# Reading an antibody interface with a PAS domain S-box protein

Our target is a PAS domain S-box protein from a Synergistaceae bacterium, or possibly one domain of it: MQNSLEDYSRIFDALLQNSQDAIALCDTDQVILKINRAFTELFGHTEEEAVGKRLDLLVATTPEMMASSDMQVDRIRIWEKVFTQAVHRTRKDGSTVPVSIEGNVFRLANGERLVLWNYREIPAEEGPGD

We start from this antibody Fv: VH: EVQLQQSGPELVQPGASVKISCKTSGYSFTNSDMHWVKQSHGKSLEWIGGILLNSGKTSYKQSFKDKATLTVDKSSSTAYMELNSLTSEDSAVYYCATDDLDYWGQGTLVTVSA VL: DILLTQSPAILSVSPGERVSFSCRASQSIESNLHWFQQRINGSPRLLIEYANRLQSGIPSRFSGSGSGTDFTLTINSVESEDIADYYCQQDYGVTLTFGSGTKLEIK

Modelled complex:
């Protein structure tokens, strides 16, 4: 299979936008470089609003949430991974949402490190779907 | 099914080193981690550290940073922990476990003779 | 490190009784508290993850509750096979820590 850079870019975007997880791609300072559709659906920020901002300033706006985020950032620096955790985060409208969060570090060919954050909403406990 | 098979019991002298193996089956090395846990007789479980199986990146509890060395051999699907400069305080059962701690090895008893 | 304090150290109950195990964290860990069973000569076995999510294959008599700093594991009707040590564990902090354990005995 012969793929141009343009073809790979289209494949990446399709995978990103079709993920059921809310995704934010960040630099090591947690500045958002890209988000997907599920991120906007979960948190309410458009990509234009989010790119260039620190992730935790958008979605971890209480002192407790910021402290949780700082711990996860520290783990990324030490371990280069955050195992799935159950936390609370903030939507654009100010409401709180329980989410699972996972983090992974990726390295580019030029040595730059990026962090991929995955979120999934934790559903309220419901009886009938079981 | 994920299975973790650890190497057998070790009886060693103070000052020696020991290397414990944890052979995996059914566990992907691409996006997975391995944790190591100490359990001294009559005491609780203590996390030693972990290793990213794909990259070999390690993280240690501070008290084990100079005691334990975690490595991985991807070709044999085996993780290793080496304990150095052994003392009687290091006598314990040592476990390997998967990244969610949902699968555990059977444990390796290390006994450091007085 | 985030300390987990389990109480009591020993629970002694009759078969069929309801029993509860307590775990308290030194700071909020939200719902990132997991419960393990360890039978004599056995490896730890994950029972409950994220405070209240029962693992596949674990009997429904086990349940968990709590968030923040105070957590409870409950066995609604103790059976003889439940004789074991029970540990809580957290992975919220940068290091993983376990509680000191509670031993369940049958009278």
């Amino acid at each position: 299979m012969q793929n141009s850079l343009e073809d790979y870019s289209r494949i990446f975007d399709a995978l990103l936008q079709n993920s059921q997880d809310a995704i934010a791609l960040c630099d090591t300072d947690q500045v958002i470089l890209k988000i997907n559709r599920a991120f906007t659906e979960l948190f309410g920020h458009t990509e234009e609003e989010a790119v260039g901002k620190r992730l935790d300033l958008l979605v971890a706006t209480t002192p407790e949430m910021m402290a949780s985020s700082d711990m996860q950032v520290d783990r990324i620096r030490i371990w280069e991974k955050v195992f799935t955790q159950a936390v609370h985060r903030t939507r654009k409208d100010g409401s709180t949402v329980p989410v699972s969060i996972e983090g992974n570090v990726f390295r580019l060919a030029n040595g730059e490190r990026l962090v991929l954050w995955n979120y999934r909403e934790i559903p309220a406990e419901e009886g009938p779907g079981d | 099914e994920v299975q973790l098979q650890q190497s057998g019991p070790e009886l060693v002298q103070p000052g020696a080193s020991v290397k414990i193996s944890c052979k995996t089956s059914g566990y992907s090395f691409t996006n997975s981690d391995m944790h190591w846990v100490k359990q001294s007789h009559g005491k609780s479980l203590e996390w030693i550290g972990g290793i990213l199986l794909n990259s070999g990146k390690t993280s240690y509890k501070q008290s084990f940073k100079d005691k334990a060395t975690l490595t991985v051999d991807k070709s044999s699907s085996t993780a290793y922990m080496e304990l150095n400069s052994l003392t009687s305080e290091d006598s314990a059962v040592y476990y390997c476990a998967t990244d969610d701690l949902d699968y555990w090895g059977q444990g390796t008893l290390v006994t450091v003779s007085a | 490190d985030i300390l987990l304090t389990q109480s009591p150290a020993i629970l002694s109950v009759s078969p069929g009784e309801r029993v509860s195990f307590s775990c308290r964290a030194s700071q909020s860990i939200e719902s990132n508290l997991h419960w393990f069973q360890q039978r004599i000569n056995g490896s730890p076995r994950l029972l409950i993850e994220y405070a209240n999510r029962l693992q596949s294959g674990i009997p429904s008599r086990f349940s968990g509750s709590g968030s923040g700093t105070d957590f409870t594991l409950t066995i609604n009707s103790v059976e003889s096979e439940d004789i074991a040590d029970y540990y809580c564990q957290q992975d919220y902090g940068v290091t993983l820590t376990f509680g000191s354990g509670t031993k369940l005995e049958i009278k």

Numbering runs sequentially along each chain. Antibody residues carry the label VH or VL, and unlabelled residues belong to the target. Every structure and every change in binding comes from a computational model, and none is measured.

The site spans a helical stretch from S68 to W79 and the strand and loop residues that follow. At the start, VH covers W79, E80, K81 and F83, with a salt bridge from VH D33 to K81. VL meets S68, M71 and R75 on the helical side, along with T84 through H88.

## 1. VH M34I + VH D99N

Compared with the starting design, VH M34I + VH D99N shows essentially no change in predicted affinity. VH 34 has no steady target contact with either side chain, and VH 99 rests against F83 as acid or amide, so its charge seems dispensable here. A few contacts shift elsewhere, and we keep the starting design.

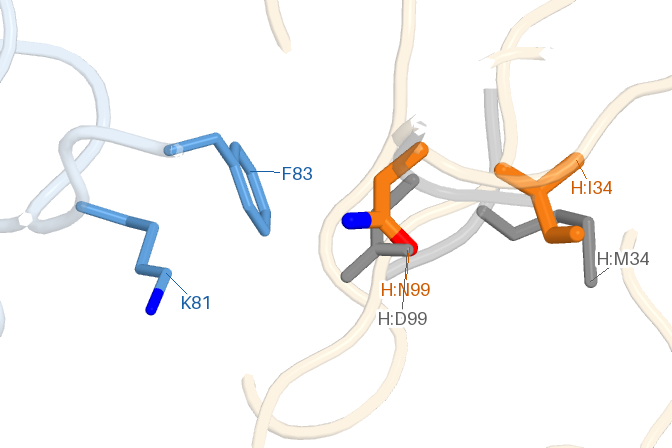
VH D99N and VH M34I with target K81 and F83, showing old side chains in gray, new ones in orange and target residues in blue. Throughout, dashed lines are the polar contacts of just the one model drawn; a bond that most other predictions lack is treated as absent in the text.

## 2. VH G50Q + VH S59Y + VL N32R + VL V94W

For VH G50Q + VH S59Y + VL N32R + VL V94W, the model expects binding to fall. All four side chains grow: two beside W79, one beside the helix, and one replacing the hydrogen bond from VL N32 to the A86 backbone. Crowding is plausible, but with no reliable pose we cannot single out a cause.

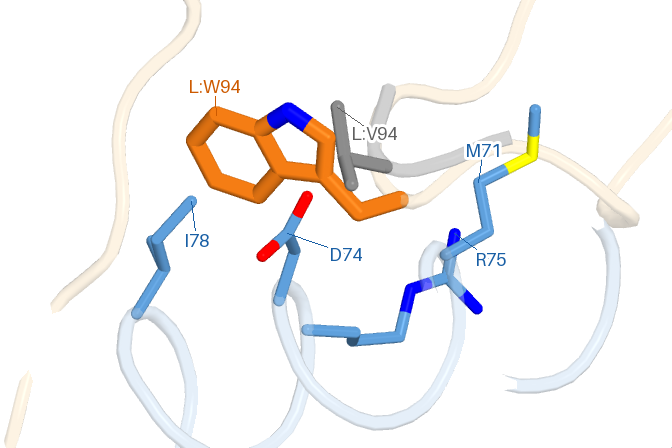
VL V94W near target M71, D74, R75 and I78, with the variant laid onto the earlier pose.

## 3. VH K57N

Our model suggests that VH K57N leaves recognition of the target about the same. The lysine in CDR-H2 leans on E80, whereas the asparagine hydrogen bonds to it. Meanwhile the VH N31 backbone loses its bond to K81. It looks like an even trade, and we keep the lysine.

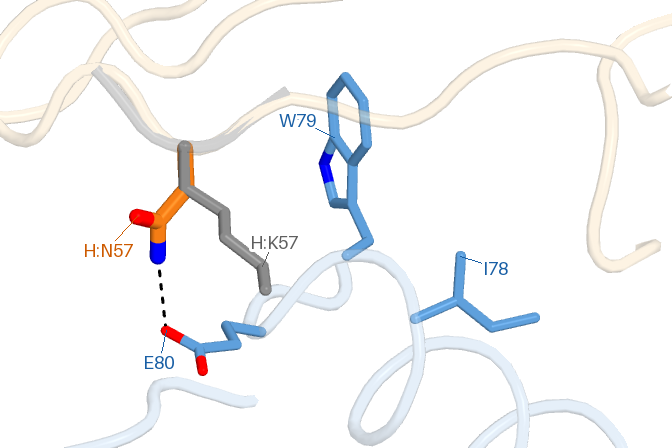
VH K57N with target I78, W79 and E80.

## 4. VH G50R + VL S31G

Against the best design so far, VH G50R + VL S31G shows a large loss of predicted affinity. Originally VH G50 only grazes W79, and VL S31 only grazes A86. The variant has no dependable pose. An arginine may not fit where glycine leaves room, though the VL mutation could also contribute.

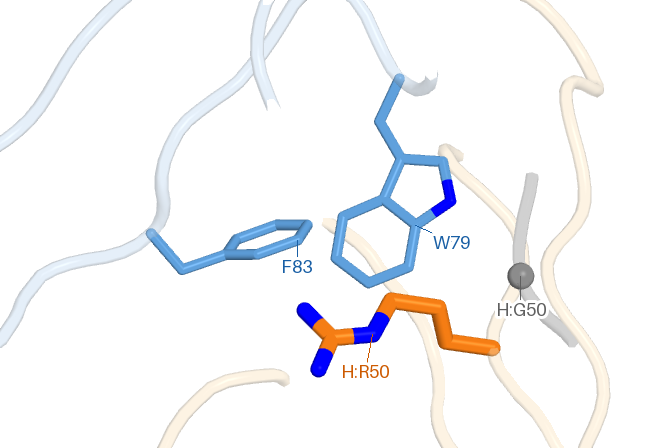
VH G50R with target W79 and F83.

## 5. VL T95V

For VL T95V, the model expects binding to rise, and this becomes the best design so far. Neither side chain at this CDR-L3 position makes steady contact with the target, yet the pose shifts. VH H35 and framework residue VH W47 now pack against W79, and VH L52 against E80, while VH D33 and VH D99 leave F83.

Valine has nearly the shape of threonine, with a methyl in place of the hydroxyl. I infer an indirect effect, perhaps on how the loop sits, that gives the W79 indole more aromatic neighbours.

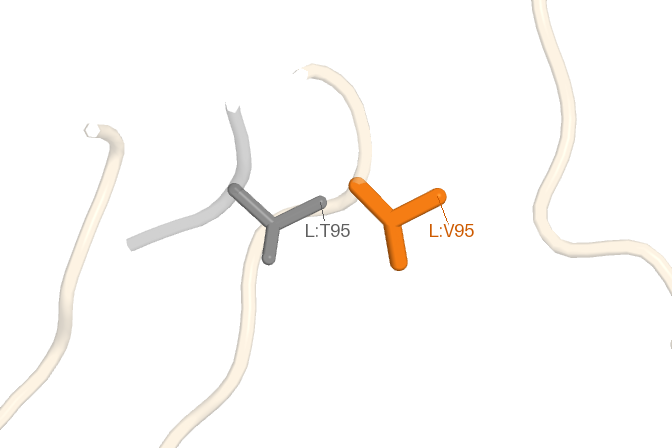
VL T95V, with no target residue close enough to draw.

## 6. VH G50V + VH S59E

Our model suggests that VH G50V + VH S59E severely hinders recognition, and it cannot place the complex with confidence. Both original residues are small and border W79. A branched side chain and a carboxylate may leave too little room, or too polar a setting, for the indole.

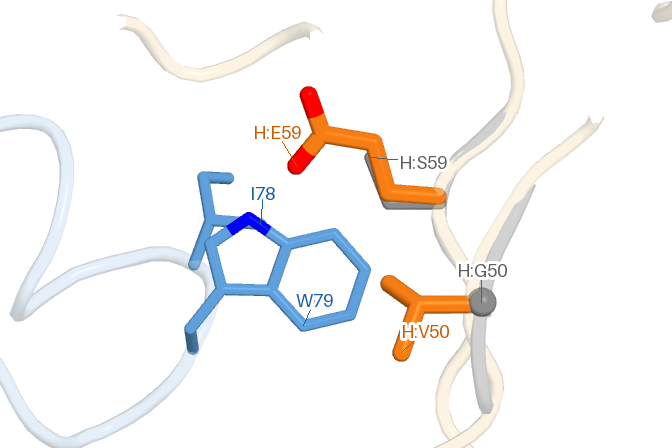
VH S59E and VH G50V near target I78 and W79, with the variant laid onto the earlier pose.

## 7. VL V94F

Relative to the best design so far, VL V94F shows a loss of predicted affinity. The valine now packs against D74 and I78, and its backbone hydrogen bonds to W79. Phenylalanine keeps only the I78 contact, and a new salt bridge from VL D91 to R75 does not compensate. This spot seems to suit a compact hydrophobe better than a ring.

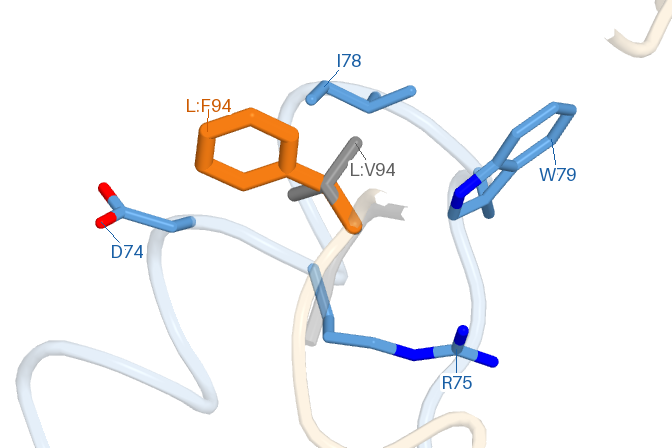
VL V94F with target D74, R75, I78 and W79.

## 8. VL N52H

For VL N52H, the model expects binding to fall. The asparagine in CDR-L2 hydrogen bonds to Q85, while the histidine merely brushes E125. The VL Y50 backbone also loses its bond to Q85. Two bonds to one glutamine disappear together, which suggests that the small amide holds a useful polar arrangement.

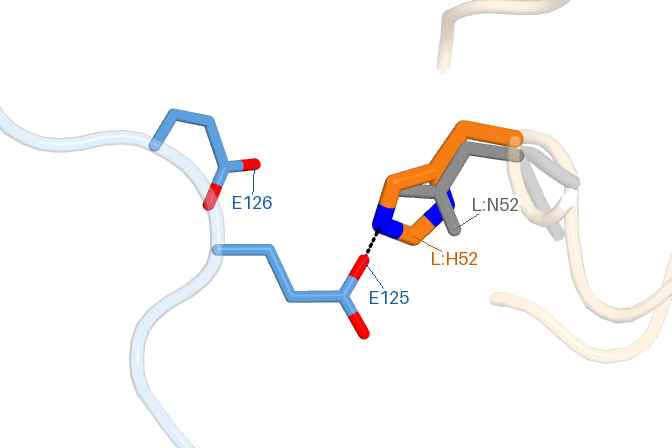
VL N52H with target E125 and E126, the old binder laid onto the new pose.

## 9. VH D33N + VL G93S

Our model suggests that VH D33N + VL G93S enhances recognition, so we carry both forward. VH D33 lies against W79, and the asparagine hydrogen bonds to that residue's backbone. An amide can donate a hydrogen bond, which a carboxylate cannot, and it is easier to bury.

VL S93 gives up the glycine's backbone bond to R75 and only skims the helix. Elsewhere, VL V94 gains packing on W79 and VH D99 loses packing on K81. The new amide is an attractive explanation, but neither mutation is tested alone.

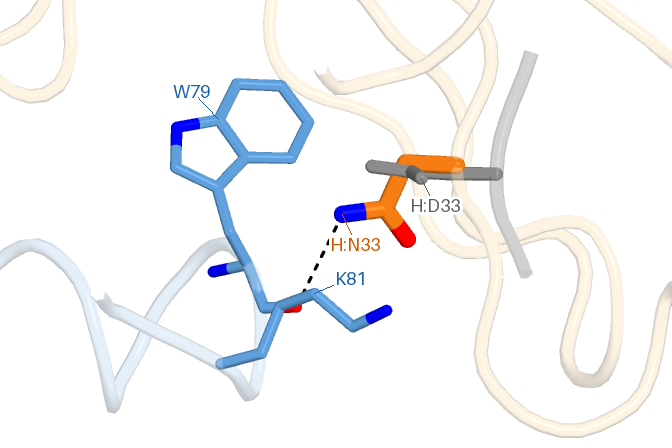
VH D33N with target W79 and K81.

## 10. VH L52N + VH L53A + VH D99N + VH D100N

Compared with the best design so far, VH L52N + VH L53A + VH D99N + VH D100N shows a gain in predicted affinity, and we keep all four. VH 52 exchanges packing on W79 and E80 for a hydrogen bond to the I78 backbone. VH 99 loses its salt bridge to K81, while VH 53 and VH 100 have no steady contact before or after.

The VL Y92 backbone gains a bond to R75, although VL V94 lets go of W79 and VL R53 loses a bond to Q85. The new backbone bonds may help, as may shedding two negative charges, but we cannot divide the credit.

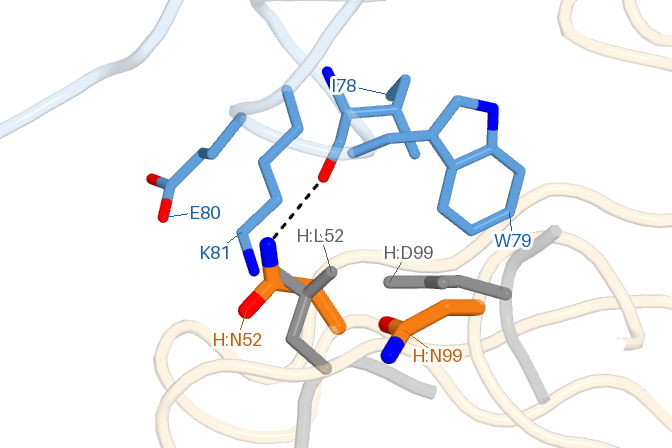
VH L52N and VH D99N with target I78, W79, E80 and K81.

## 11. VH K57E + VL N32D

For VH K57E + VL N32D, the model expects binding to fall sharply. VH K57 sits near the like charge of R113, and glutamate turns that into a salt bridge. VL D32 forms another with R75.

The cost is two hydrogen bonds to the target backbone, from VH K57 to R77 and from VL N32 to F83. VL E30 also moves off S68 and V87 toward Q85 and A86. I infer that the original bonds position the antibody better than the new ion pairs do.

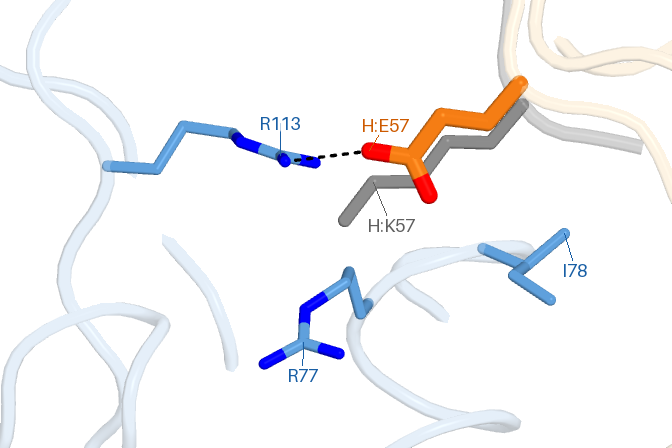
VH K57E with target R77, I78 and R113, the old binder laid onto the new pose.

## 12. VL E30M

Our model suggests that VL E30M hinders recognition. The glutamate in CDR-L1 hydrogen bonds to S68 and rests on V87. Methionine touches S68, T84 and V87 but loses the hydrogen bond, and the VL Y92 backbone bond to R75 goes too. Broader packing apparently cannot replace this polar anchor.

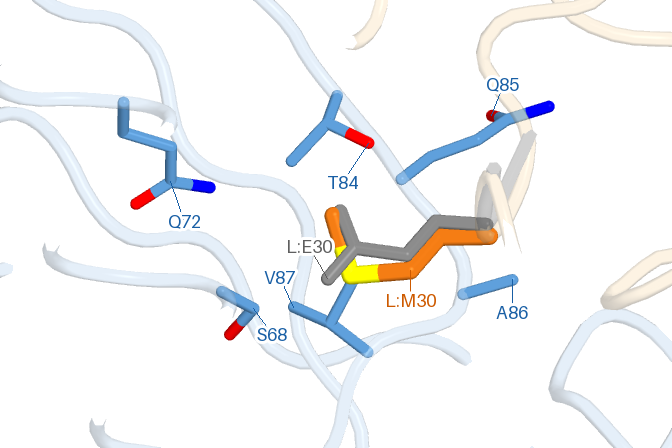
VL E30M with target S68, Q72 and T84 through V87.

## 13. VH H35L + VH S55V + VL E30F + VL D91Q

Against the best design so far, VH H35L + VH S55V + VL E30F + VL D91Q shows a steep loss of predicted affinity. These mutations remove the histidine against W79 and the glutamate bonded to S68. They also alter VL 91, whose backbone binds R75, and the peripheral VH 55. No trustworthy pose emerges, so the cause stays open.

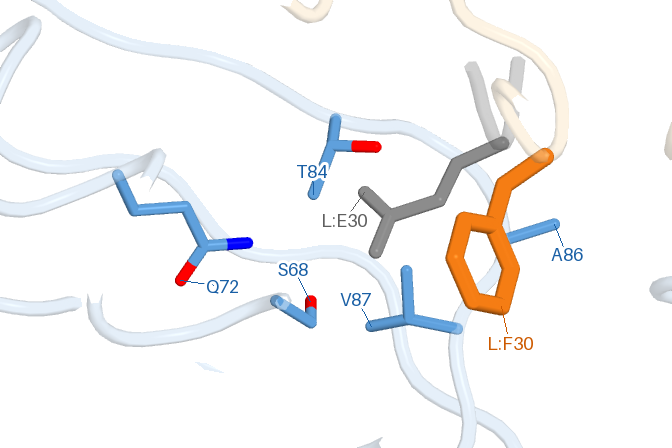
VL E30F near target S68, Q72, T84, A86 and V87, with the variant laid onto the earlier pose.

## 14. VH N33H + VH N52D + VH S59D + VL R53M

For VH N33H + VH N52D + VH S59D + VL R53M, the model expects binding to drop steeply. The pose shifts, and the bonds from VH 33, VH 52 and VH 57 to the backbone of R77 through W79 all vanish. VH H33 turns to I78 and E80, and VL M53 keeps F83 but loses Q85.

VH D52 pairs with R107, though close to the like charge of E80, and VH D59 leaves W79 to pair with R77. Again, new salt bridges seem a poor exchange for the backbone bonds.

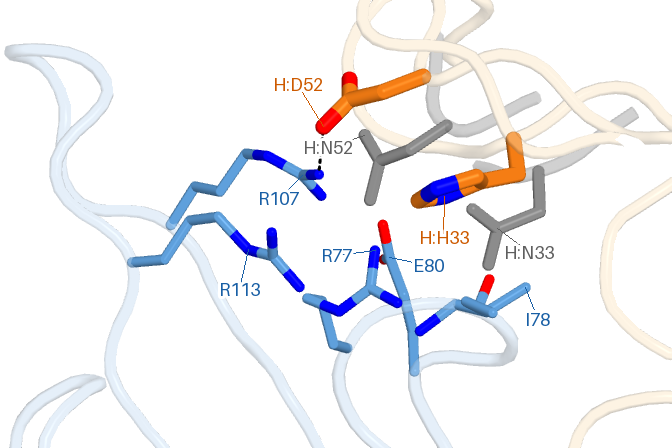
VH N33H and VH N52D with target R77, I78, E80, R107 and R113, the old binder laid onto the new pose.

## 15. VH N52D + VH S55D + VL Y50R + VL N52Y

Our model suggests that VH N52D + VH S55D + VL Y50R + VL N52Y greatly hinders recognition. VH D52 abandons the I78 backbone for R107 and R113, and VH D55 finds no steady partner. In the shifted pose, VH N33 slips from W79 to I78. Both VL positions lose Q85, although VL R50 still touches F83. With both chains disturbed, no single mutation takes the blame.

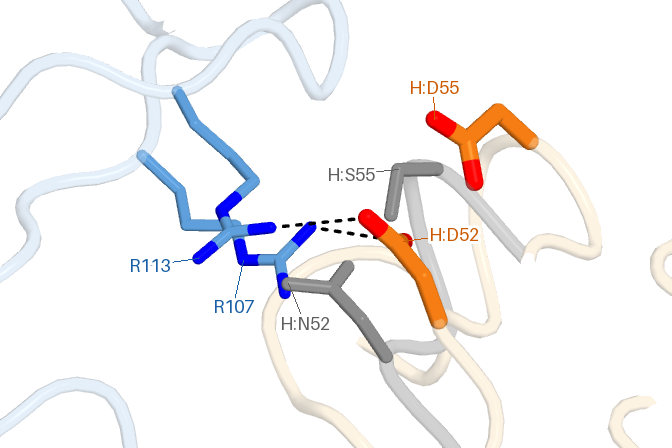
VH N52D and VH S55D with target R107 and R113, the old binder laid onto the new pose.

## 16. VH K57R

Relative to the best design so far, VH K57R shows no real change in predicted affinity. Arginine keeps both the bond to the R77 backbone and the closeness to R113, while VL R53 regains a bond to Q85. Either long donor seems to serve, and the lysine stays.

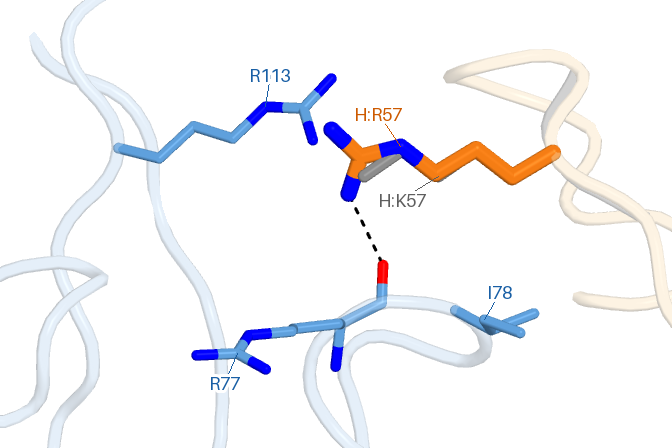
VH K57R with target R77, I78 and R113.

## 17. VH G50R + VL Y50N + VL Y92S + VL S93D

For VH G50R + VL Y50N + VL Y92S + VL S93D, the model expects binding to fall a long way. The variant strips the tyrosine rings that cover F83, Q85 and M71, adds an acid near the helix, and puts arginine beside W79. Lost packing and crowding are both plausible, but the pose is too uncertain to tell.

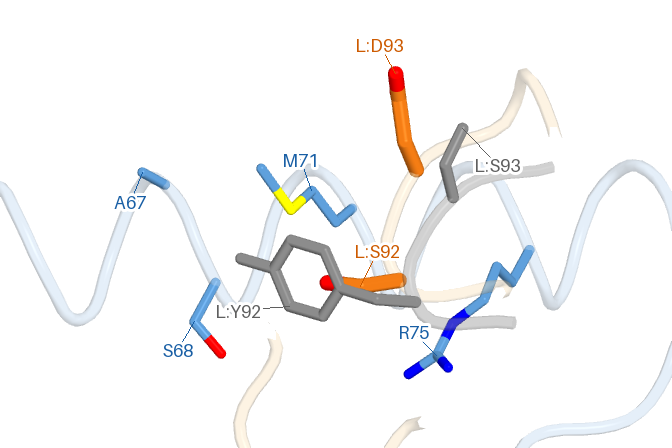
VL Y92S and VL S93D with target A67, S68, M71 and R75.

## What this target wants

The overall best is variant 10, which carries VH D33N + L52N + L53A + D99N + D100N and VL G93S + T95V. It is predicted to bind far better than the start, with a confidently modelled interface.

Its sequence is: VH: EVQLQQSGPELVQPGASVKISCKTSGYSFTNSNMHWVKQSHGKSLEWIGGINANSGKTSYKQSFKDKATLTVDKSSSTAYMELNSLTSEDSAVYYCATNNLDYWGQGTLVTVSA VL: DILLTQSPAILSVSPGERVSFSCRASQSIESNLHWFQQRINGSPRLLIEYANRLQSGIPSRFSGSGSGTDFTLTINSVESEDIADYYCQQDYSVVLTFGSGTKLEIK

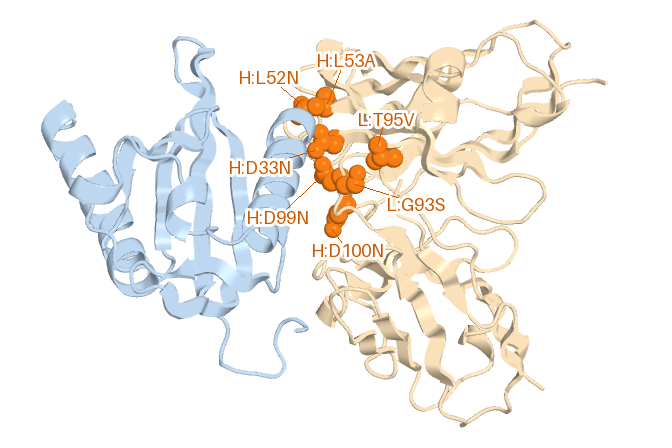
The whole final complex, with the target pale blue, the binder pale orange and side chains that differ from the start as orange spheres.

The predictions favor enclosing W79 with VH N33, VH H35, VH W47 and a small VH S59, with glycine at VH 50. They also favor hydrogen bond donors along the neighbouring backbone: asparagine at VH 33 for W79, asparagine at VH 52 for I78, and lysine or arginine at VH 57 for R77.

On the VL side, they favor glutamate at VL 30 for S68, and asparagines at VL 32 for the F83 backbone and VL 52 for Q85. Tyrosines at VL 50 and VL 92 cover F83 and M71, while the backbones of VL 91 and VL 92 hold R75. Valine suits VL 94 against the helix, and also VL 95, where it appears to act indirectly.

The predictions argue against a ring at VL 94, a hydrophobe at VL 30, bulk at VH 50, and acids that pair with the target's arginines at the expense of backbone bonds. The last two cautions rest on combined mutations, so they are less certain for any single position.